On one face of the target, a bacterial DUF2493 domain-containing protein from Actinomycetes, a tryptophan lies exposed on a strand: a broad, flat, greasy surface with a negatively charged neighbor two positions before it. A binder can lean on such a residue, but it also has to satisfy the charged and polar groups around it.

Target sequence: MTTPRVLVTGSRTWTDTTVIRDALAKIWQWRPDTVLVTGACPRGADRLAEECWTHWGGQIEQWLADWDRHGRAAGFRRNEHMVAAGADYCLAFIHDNSRGATHCAQAAQRAGIHTVIHRNCHSSTTKD

Starting binder, a nanobody: EVQLVESGGGLVQAGGSLRLSCVASGITISSAILAWYRQPPGNERDWVATINGERTWYADSVKGRFTVSRDNAKNTLYLQMNSLEPEDTATYYCWDIKNDIWGQGTLVTVSS

Backbone model:
């Protein structure tokens, strides 16, 4: 059977670990051999998802932004590259209409990737 | 240096078939993550298909009509296009996603 690929995108300001863990737990129950594909952001949803998946022993594929080559557009270009590389599902964790996370989620949807969006905003965020 | 060179474009009647080739150098095509994109006249580039390992993905507009494949011995990516429609008219590009390298494109014109 082919190994599933699940793309994670999300805000650098996302802090709700429970939402991420619960979403990833469903993927783990289905196929623990899934490769989790992230943008390797050192903060927010990417970091939280990687920590959770690695803790369970899961495989991670990271896509680094090339800030030297693309400057301010590097994050958006990396997101386009991650989506173009193919995935079976996309999990998006969007805080306060983050432009990068929203862009990645929209790109995944345009590519026909089944995308689940979790939203949070600063005025209602009381979770850690 | 990584280079991608597309060929096989041309004029074809609606309902016809065409196979595009993308010859790679400087990379091993069997381990690369590769995509086909197309740019219709006056429009932005649109994703067509991706091959990543043994997995393939297709845009809804081409599913069932187009097939992406590799020939590792020739270090070549192919796009087999069947049941062509005028809306398939575009310049077709191959893209090495990890290295962010594009070919120069090959023009496909589908006439009614």
């Amino acid at each position: 059977m082919t190994t599933p690929r699940v793309l994670v995108t999300g805000s650098r300001t996302w802090t709700d670990t429970t939402v991420i863990r619960d979403a990833l737990a469903k993927i783990w129950q289905w196929r623990p051999d899934t490769v989790l594909v992230t943008g390797a952001c050192p903060r927010g949803a990417d970091r939280l998802a990687e920590e959770c998946w690695t803790h369970w022993g899961g495989q991670i594929e990271q896509w680094l932004a090339d800030w030297d080559r693309h400057g301010r557009a590097a994050g958006f270009r990396r997101n386009e590259h991650m989506v173009a590389a193919g995935a079976d599902y996309c999990l998006a964790f969007i805080h306060d209409n983050s432009r990068g996370a929203t862009h990645c989620a929209q790109a995944a949807q345009r590519a026909g990737i089944h995308t689940v969006i979790h939203r949070n905003c600063h005025s209602s965020t009381t979770k850690d | 240096e990584v280079q991608l060179v597309e060929s096989g474009g041309g004029l074809v009647q609606a309902g016809g078939s065409l196979r595009l080739s993308c010859v790679a150098s400087g990379i091993t095509i069997s381990s690369a993550i590769l995509a086909w994109y197309r740019q219709p006249p006056g429009n932005e580039r649109d994703w067509v298909a991706t091959i990543n390992g043994e997995r393939t993905w297709y845009a809804d507009s081409v599913k069932g009509r187009f097939t992406v494949s590799r020939d590792n011995a020739k270090n070549t990516l192919y796009l087999q296009m069947n049941s062509l429609e005028p809306e398939d008219t575009a310049t077709y590009y191959c893209w090495d996603i990890k290295n962010d390298i594009w070919g120069q494109g090959t023009l496909v014109t589908v006439s009614s």

Numbering is sequential along each chain. The tryptophan is W63, and its charged neighbor is E61. Beside them, helices present R69, H70, R77 and H81, then a small, smooth patch at A84 and A85. Loops add T2, T3, P4, G86, A87 and D88.

The nanobody meets this site with all three of its variable loops. I33 in CDR1 rests on W63 and A85. In CDR2, T50, N52, R55 and W57 cover the alanine patch and the loops beyond it. In CDR3, residues 95 to 100 run past W63, H81 and R69. The structures and the binding outcomes below are all computed, so treat them as a model's reasonable guesses and not as measurements.

Each design below alters the running best, meaning the most favored sequence so far.

### Design 1: T50→Y/N99→H

This design makes two changes. T50, in CDR2, hydrogen-bonds through its side chain to the backbone of the target's A84 and sits against A85. N99, in CDR3, makes a hydrogen bond from its own backbone to the target's R69.

The pair is much less likely to bind, by the model, so the starting sequence remains the running best. Neither new residue settles into a reliable position on the target. One plausible reason is size, since tyrosine is far bulkier than threonine against the close alanine surface, but the two changes can't be separated.

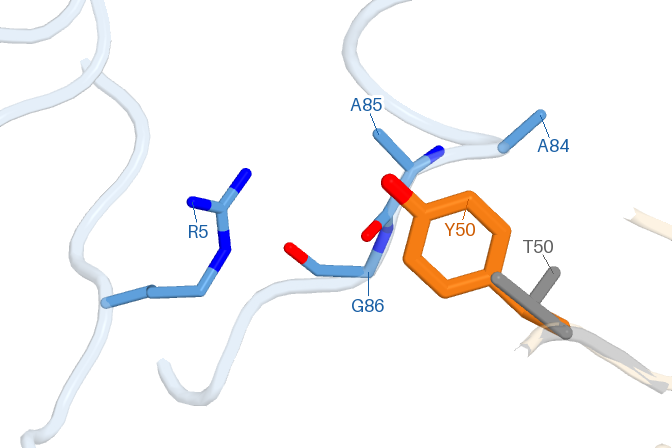
T50→Y modelled onto the earlier design's pose, with the old side chain gray, the new one orange and target residues R5, A84, A85 and G86 blue. Only one of the repeated predictions is pictured each time, with dashes for its possible hydrogen bonds; a bond that most other predictions lack is treated as absent in the text.

### Design 2: R55→D

R55 sits in CDR2 near the edge of the interface. It rests on the target's T2, hydrogen-bonds through its side chain to the backbone of T3, and forms a salt bridge with D88. The change to aspartate shortens the side chain and reverses its charge.

Predicted affinity decreases sharply, and the change is dropped. The model gives no dependable placement for D55. The likely problem is charge: a negative side chain would face the negative D88 where a positive one had paired with it.

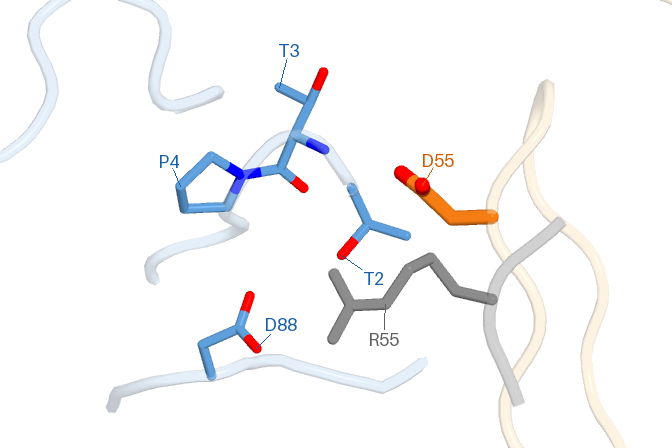
R55→D, shown with target residues T2, T3, P4 and D88.

### Design 3: N52→K/W57→Y

Both changes fall in CDR2. The side chain of N52 hydrogen-bonds to the backbone of the target's A85. W57 covers R5, G86 and A87, and its side chain also hydrogen-bonds to the backbone of A87.

By the model, this design is far less likely to bind, and the running best stays as it was. No trustworthy pose emerges for either residue. Lysine is longer than asparagine and carries a charge, which may not suit the snug contact at A85. Tyrosine's share of the loss is unknown.

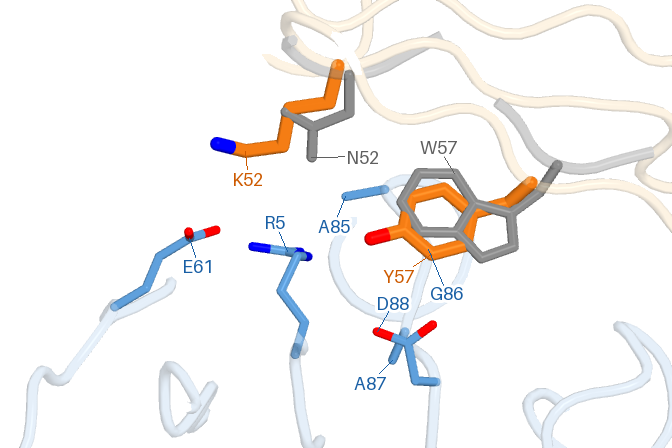
W57→Y and N52→K, shown with target residues R5, E61, A85, G86, A87 and D88.

### Design 4: I33→V/D100→Y

I33, in CDR1, lies against the target's W63 and A85. D100, near the end of CDR3, touches R69 and H81, hydrogen-bonds to H70, and makes a further hydrogen bond from its backbone to R69. One change trims a greasy side chain slightly, and the other replaces a small acid with a large aromatic ring.

A large drop in predicted affinity follows, and neither change is kept. The model can't place the new residues with confidence. Losing a negative charge beside the positive R69 is a likely contributor, though this design alone can't assign the blame.

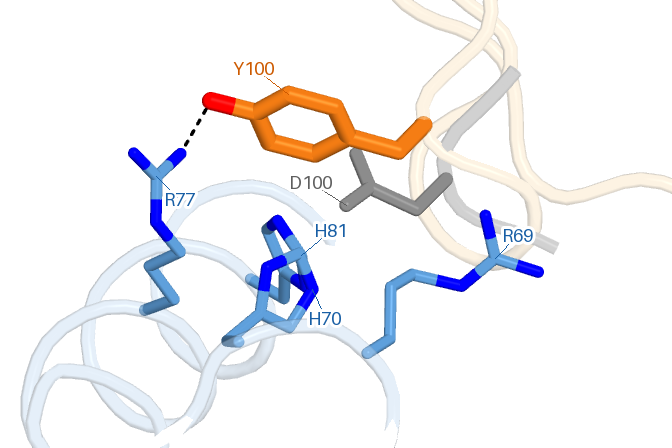
D100→Y, shown with target residues R69, H70, R77 and H81.

### Design 5: D100→E

The same CDR3 position changes again, this time alone. D100 has the contacts just described, with R69, H70 and H81. Glutamate keeps the negative charge and is one carbon longer.

This design is more likely to bind, by the model, and it becomes the running best. E100 keeps all the earlier contacts and now also lies against H70. The extra reach probably helps. There are costs: E100 comes near D66, which is also negative, and W95 elsewhere in CDR3 loses its contact with A84.

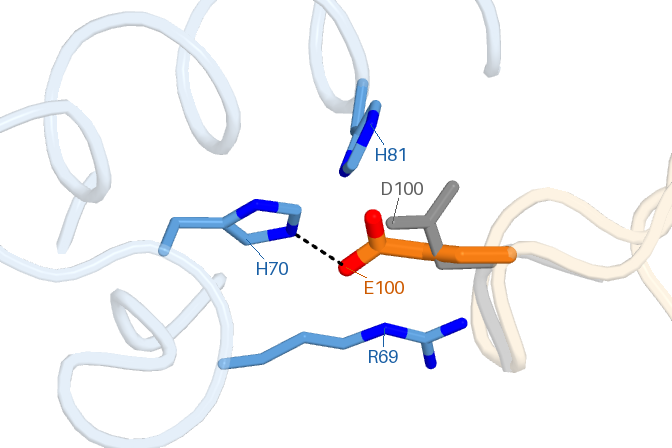
D100→E, shown with target residues R69, H70 and H81.

### Design 6: I97→R

I97 is in the middle of CDR3, tucked among the target's W63, H81, A84 and A85. The change swaps this greasy side chain for a long, positively charged one.

Predicted affinity falls a long way, and I97 stays. R97 finds no reliable position. The likely reason is polarity: a charged group is costly to bury among an aromatic ring and two alanines, and nothing negative is recorded there to pair with it.

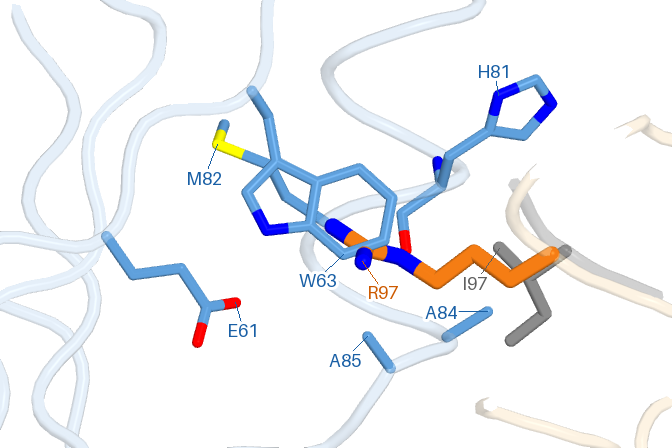
I97→R modelled onto the earlier design's pose, with target residues E61, W63, H81, M82, A84 and A85.

### Design 7: W57→L/E100→T

In the running best, W57 covers G86 and A87 and hydrogen-bonds through its side chain to the backbone of A87. E100 holds its contacts with R69, H70 and H81. Leucine is greasy but not aromatic, and threonine is short and uncharged.

The model rates this combination much less likely to bind, so both changes are set aside. Neither residue is placed with confidence. Threonine removes the negative charge next to R69, which may explain part of the loss, but leucine could be equally responsible.

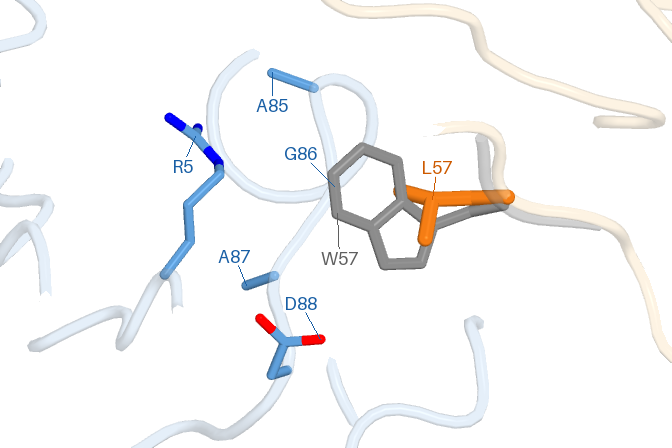
W57→L modelled onto the earlier design's pose, with target residues R5, A85, G86, A87 and D88.

### Design 8: R55→S

R55 still rests on T2 and pairs with D88. Serine is small and neutral, so this change removes the positive charge without putting a negative one in its place.

Predicted affinity decreases, though less severely than with aspartate here, and R55 is retained. S55 only grazes T2, and the salt bridge to D88 is gone. Serine is probably too short, and lacks the charge, to do arginine's work.

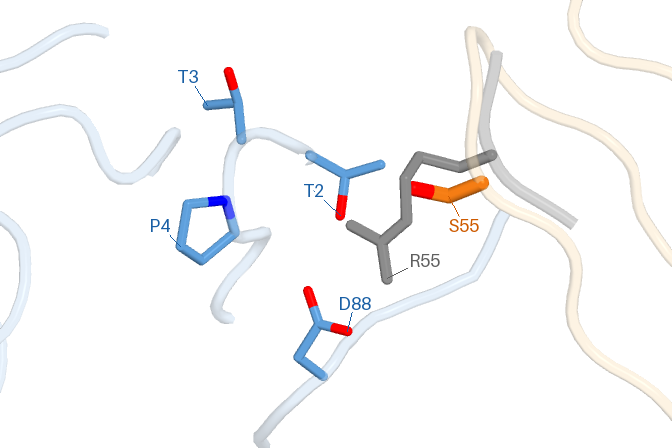
R55→S, shown with target residues T2, T3, P4 and D88.

### Design 9: T50→S/N52→R

Two neighbors in CDR2 change together. T50 hydrogen-bonds to the backbone of A84 and touches A85, while N52 hydrogen-bonds to the backbone of A85. Serine is a slightly smaller relative of threonine, and arginine is much larger than asparagine and charged.

This design is far less likely to bind, by the model, and the running best doesn't change. Both residues lack a credible pose. Arginine's bulk and charge at the alanine patch are the more obvious suspects, but serine's effect isn't isolated.

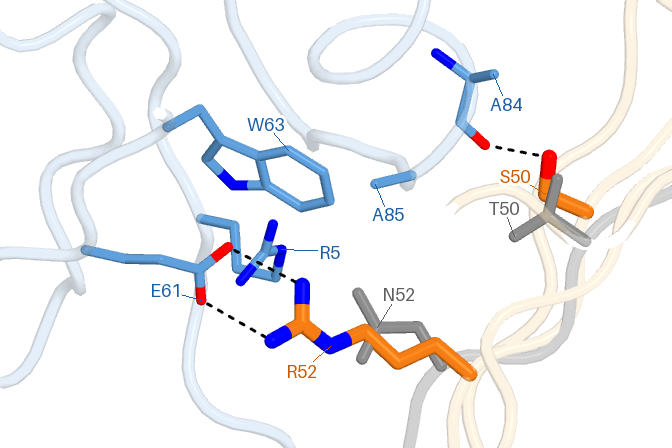
N52→R and T50→S, shown with target residues R5, E61, W63, A84 and A85.

### Design 10: W57→F/K98→R

W57 again covers G86 and A87 and hydrogen-bonds to the backbone of A87. K98, in CDR3, lies along W63. Phenylalanine is a smaller aromatic that can't form that hydrogen bond, and arginine keeps lysine's positive charge.

Predicted affinity increases, and both changes are carried forward together. F57 still covers G86 and A87, and R98 still lies along W63. These contacts show one lost hydrogen bond and no gain, so they don't explain the improvement, and credit can't be divided between the two.

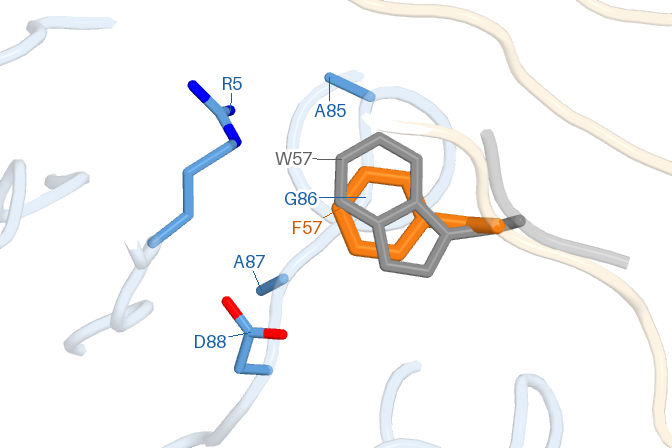
W57→F, shown with target residues R5, A85, G86, A87 and D88.

### Design 11: W95→L

W95 opens the CDR3 stretch at the interface. In the running best it has only a light contact with the target's H81. Leucine is smaller and not aromatic.

The design is more likely to bind, by the model, and becomes the running best. L95 itself has no lasting contact with the target. The new contacts appear at R98, which now forms a salt bridge with E61 and hydrogen-bonds through its side chain to the backbone of Q62. Perhaps the smaller residue lets the loop settle so that R98 can reach them.

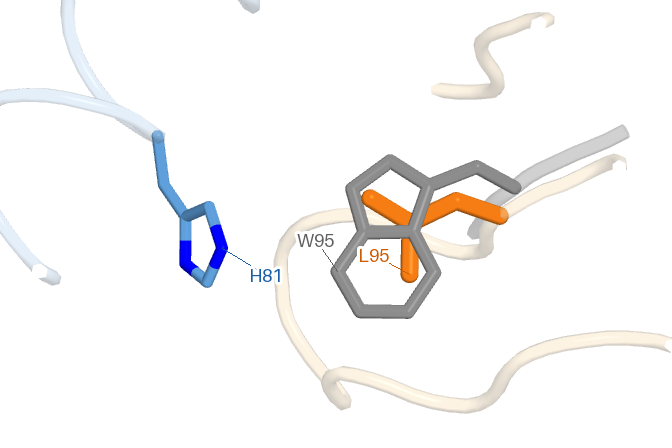
W95→L, shown with target residue H81.

### Design 12: R98→V

R98 now pairs with E61, hydrogen-bonds to the backbone of Q62 and lies along W63. Valine is greasy, short and uncharged.

Predicted affinity drops heavily, and R98 stays. V98 still touches W63, but the links to E61 and Q62 are lost. Contact with the tryptophan alone seems not to be enough, probably because E61 is left without a positive partner.

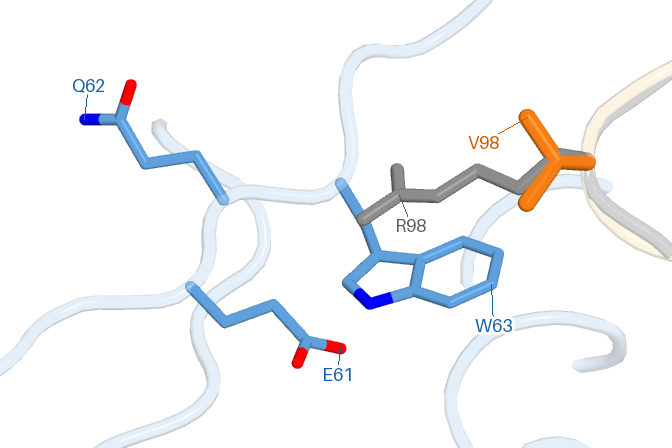
R98→V, shown with target residues E61, Q62 and W63.

### Design 13: R98→H

The same arginine, with the same three contacts, changes to histidine. This side chain is polar and aromatic, but shorter than arginine and mostly uncharged at neutral pH.

The model again finds the design much less likely to bind, and the change isn't adopted. H98 keeps its contact with W63 and loses both E61 and Q62. An aromatic ring beside W63 doesn't appear to make up for the missing reach and charge.

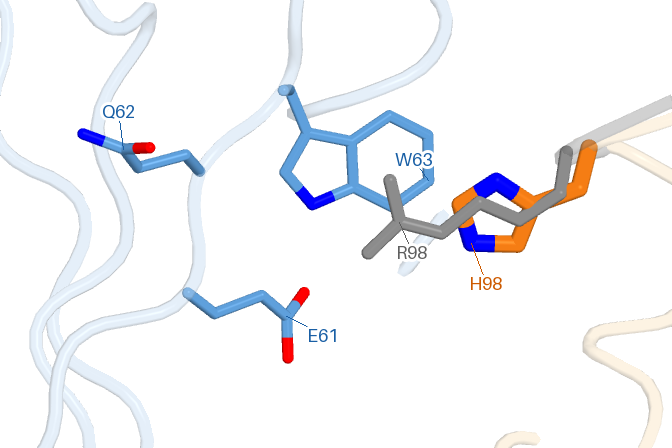
R98→H, shown with target residues E61, Q62 and W63.

### Design 14: E100→Y

In the running best, E100 forms salt bridges with R69 and R77. It also hydrogen-bonds to H70, touches H81, and makes its backbone hydrogen bond to R69. Tyrosine brings a large ring and no charge.

There is a large fall in predicted affinity, and E100 is kept. Y100 lies against H70 and H81 but loses every recorded contact with the two arginines. The lost negative charge is the likely reason.

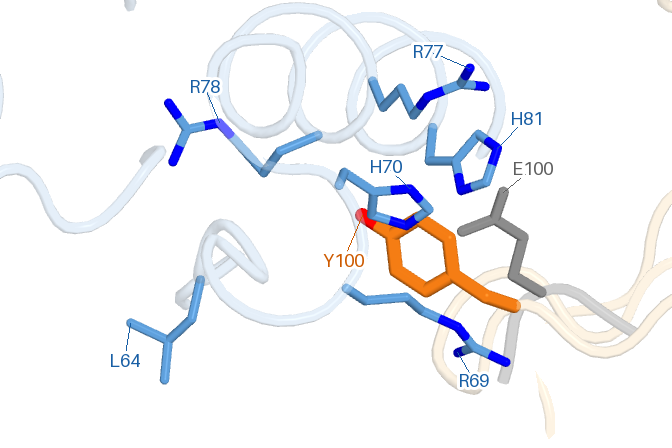
E100→Y, shown with target residues L64, R69, H70, R77, R78 and H81.

### Design 15: R55→E

R55 rests on T2, hydrogen-bonds to the backbone of T3 and pairs with D88. Glutamate has some of arginine's length but the opposite charge.

By the model, binding becomes far less likely, and the running best stands. E55 does touch T2 and hydrogen-bonds to it, yet it also sits near D88, where like charges probably repel. Elsewhere, R98 loses its salt bridge with E61.

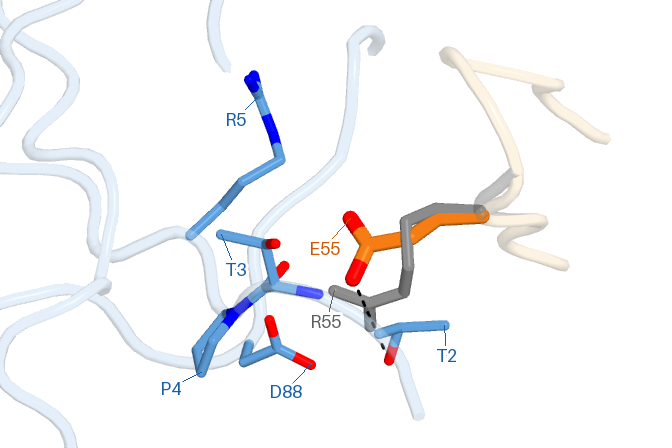
R55→E, shown with target residues T2, T3, P4, R5 and D88.

### Design 16: E100→D

E100 has the contacts listed two designs earlier: R69, R77, H70 and H81. Aspartate carries the same charge on a side chain one carbon shorter.

The design is less likely to bind, by the model, and the change is rejected. D100 keeps every one of those contacts, so they don't explain the loss. The shorter side chain may simply fit less comfortably.

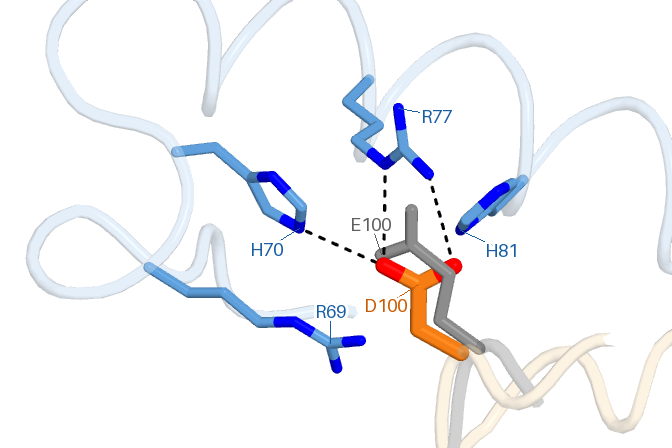
E100→D, shown with target residues R69, H70, R77 and H81.

### Design 17: F57→I

F57 covers the target's G86 and A87. Isoleucine is also greasy, but it is smaller and has no flat ring.

Predicted affinity decreases, and F57 remains. I57 makes only slight contact with A84, A85 and G86. The neighborhood shifts as well: R55 moves close to the positive R5 and off T2, W47 loses A111, and R98 loses its salt bridge with E61. The likely root is that isoleucine covers this loop less well than an aromatic ring.

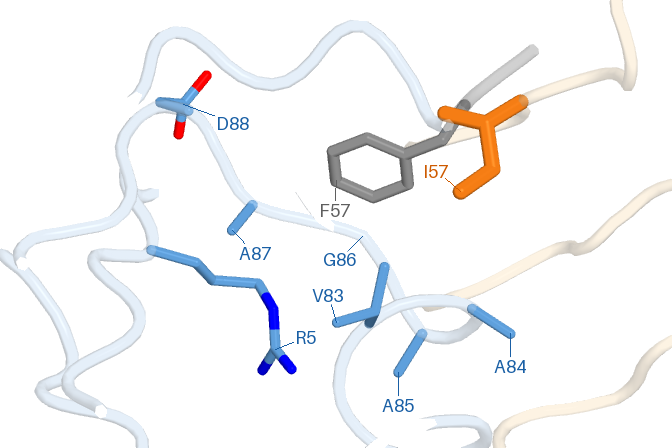
F57→I, shown with target residues R5, V83, A84, A85, G86, A87 and D88.

### What this target wants from a binder

The overall best is the running best reached with W95→L. It differs from the start by W57→F, W95→L, K98→R and D100→E, and the model considers it far more likely to bind than the start.

Final sequence: EVQLVESGGGLVQAGGSLRLSCVASGITISSAILAWYRQPPGNERDWVATINGERTFYADSVKGRFTVSRDNAKNTLYLQMNSLEPEDTATYYCLDIRNEIWGQGTLVTVSS

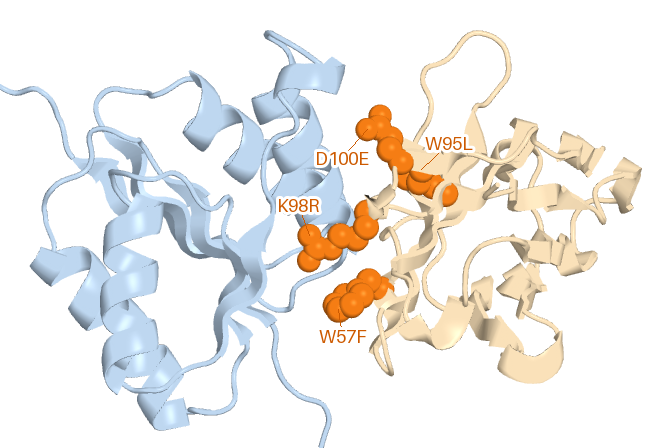
The whole final complex, with the target pale blue, the binder pale orange, and the side chains that differ from the start as orange spheres.

The predictions favor matching charge at three places. Position 100 wants a negative side chain facing R69 and R77, and glutamate is preferred to aspartate in both comparisons. Tyrosine there is strongly disfavored. Position 98 wants arginine, which can lie along W63 and still reach E61 and Q62; valine and histidine keep only the first of these contacts. Whether arginine beats lysine is less certain, because that change arrived with another. Position 55 wants arginine beside D88: serine costs predicted affinity, and the acids cost more.

Between these charges, the surface favors greasy or compact side chains. Position 97 suits isoleucine, and a charge there is best avoided. Position 57 favors an aromatic ring over the loop at G86 and A87. Phenylalanine is preferred to isoleucine, while the tryptophan, tyrosine and leucine comparisons are all tied up with other changes.

T50 and N52 hydrogen-bond to the backbone at the alanine patch, and every design that altered them did poorly. Keeping them is the cautious choice, as is keeping I33, though none was tested alone. Position 95 needs no large aromatic: leucine does better there without holding on to the target itself, a reminder that a change can help through its neighbors.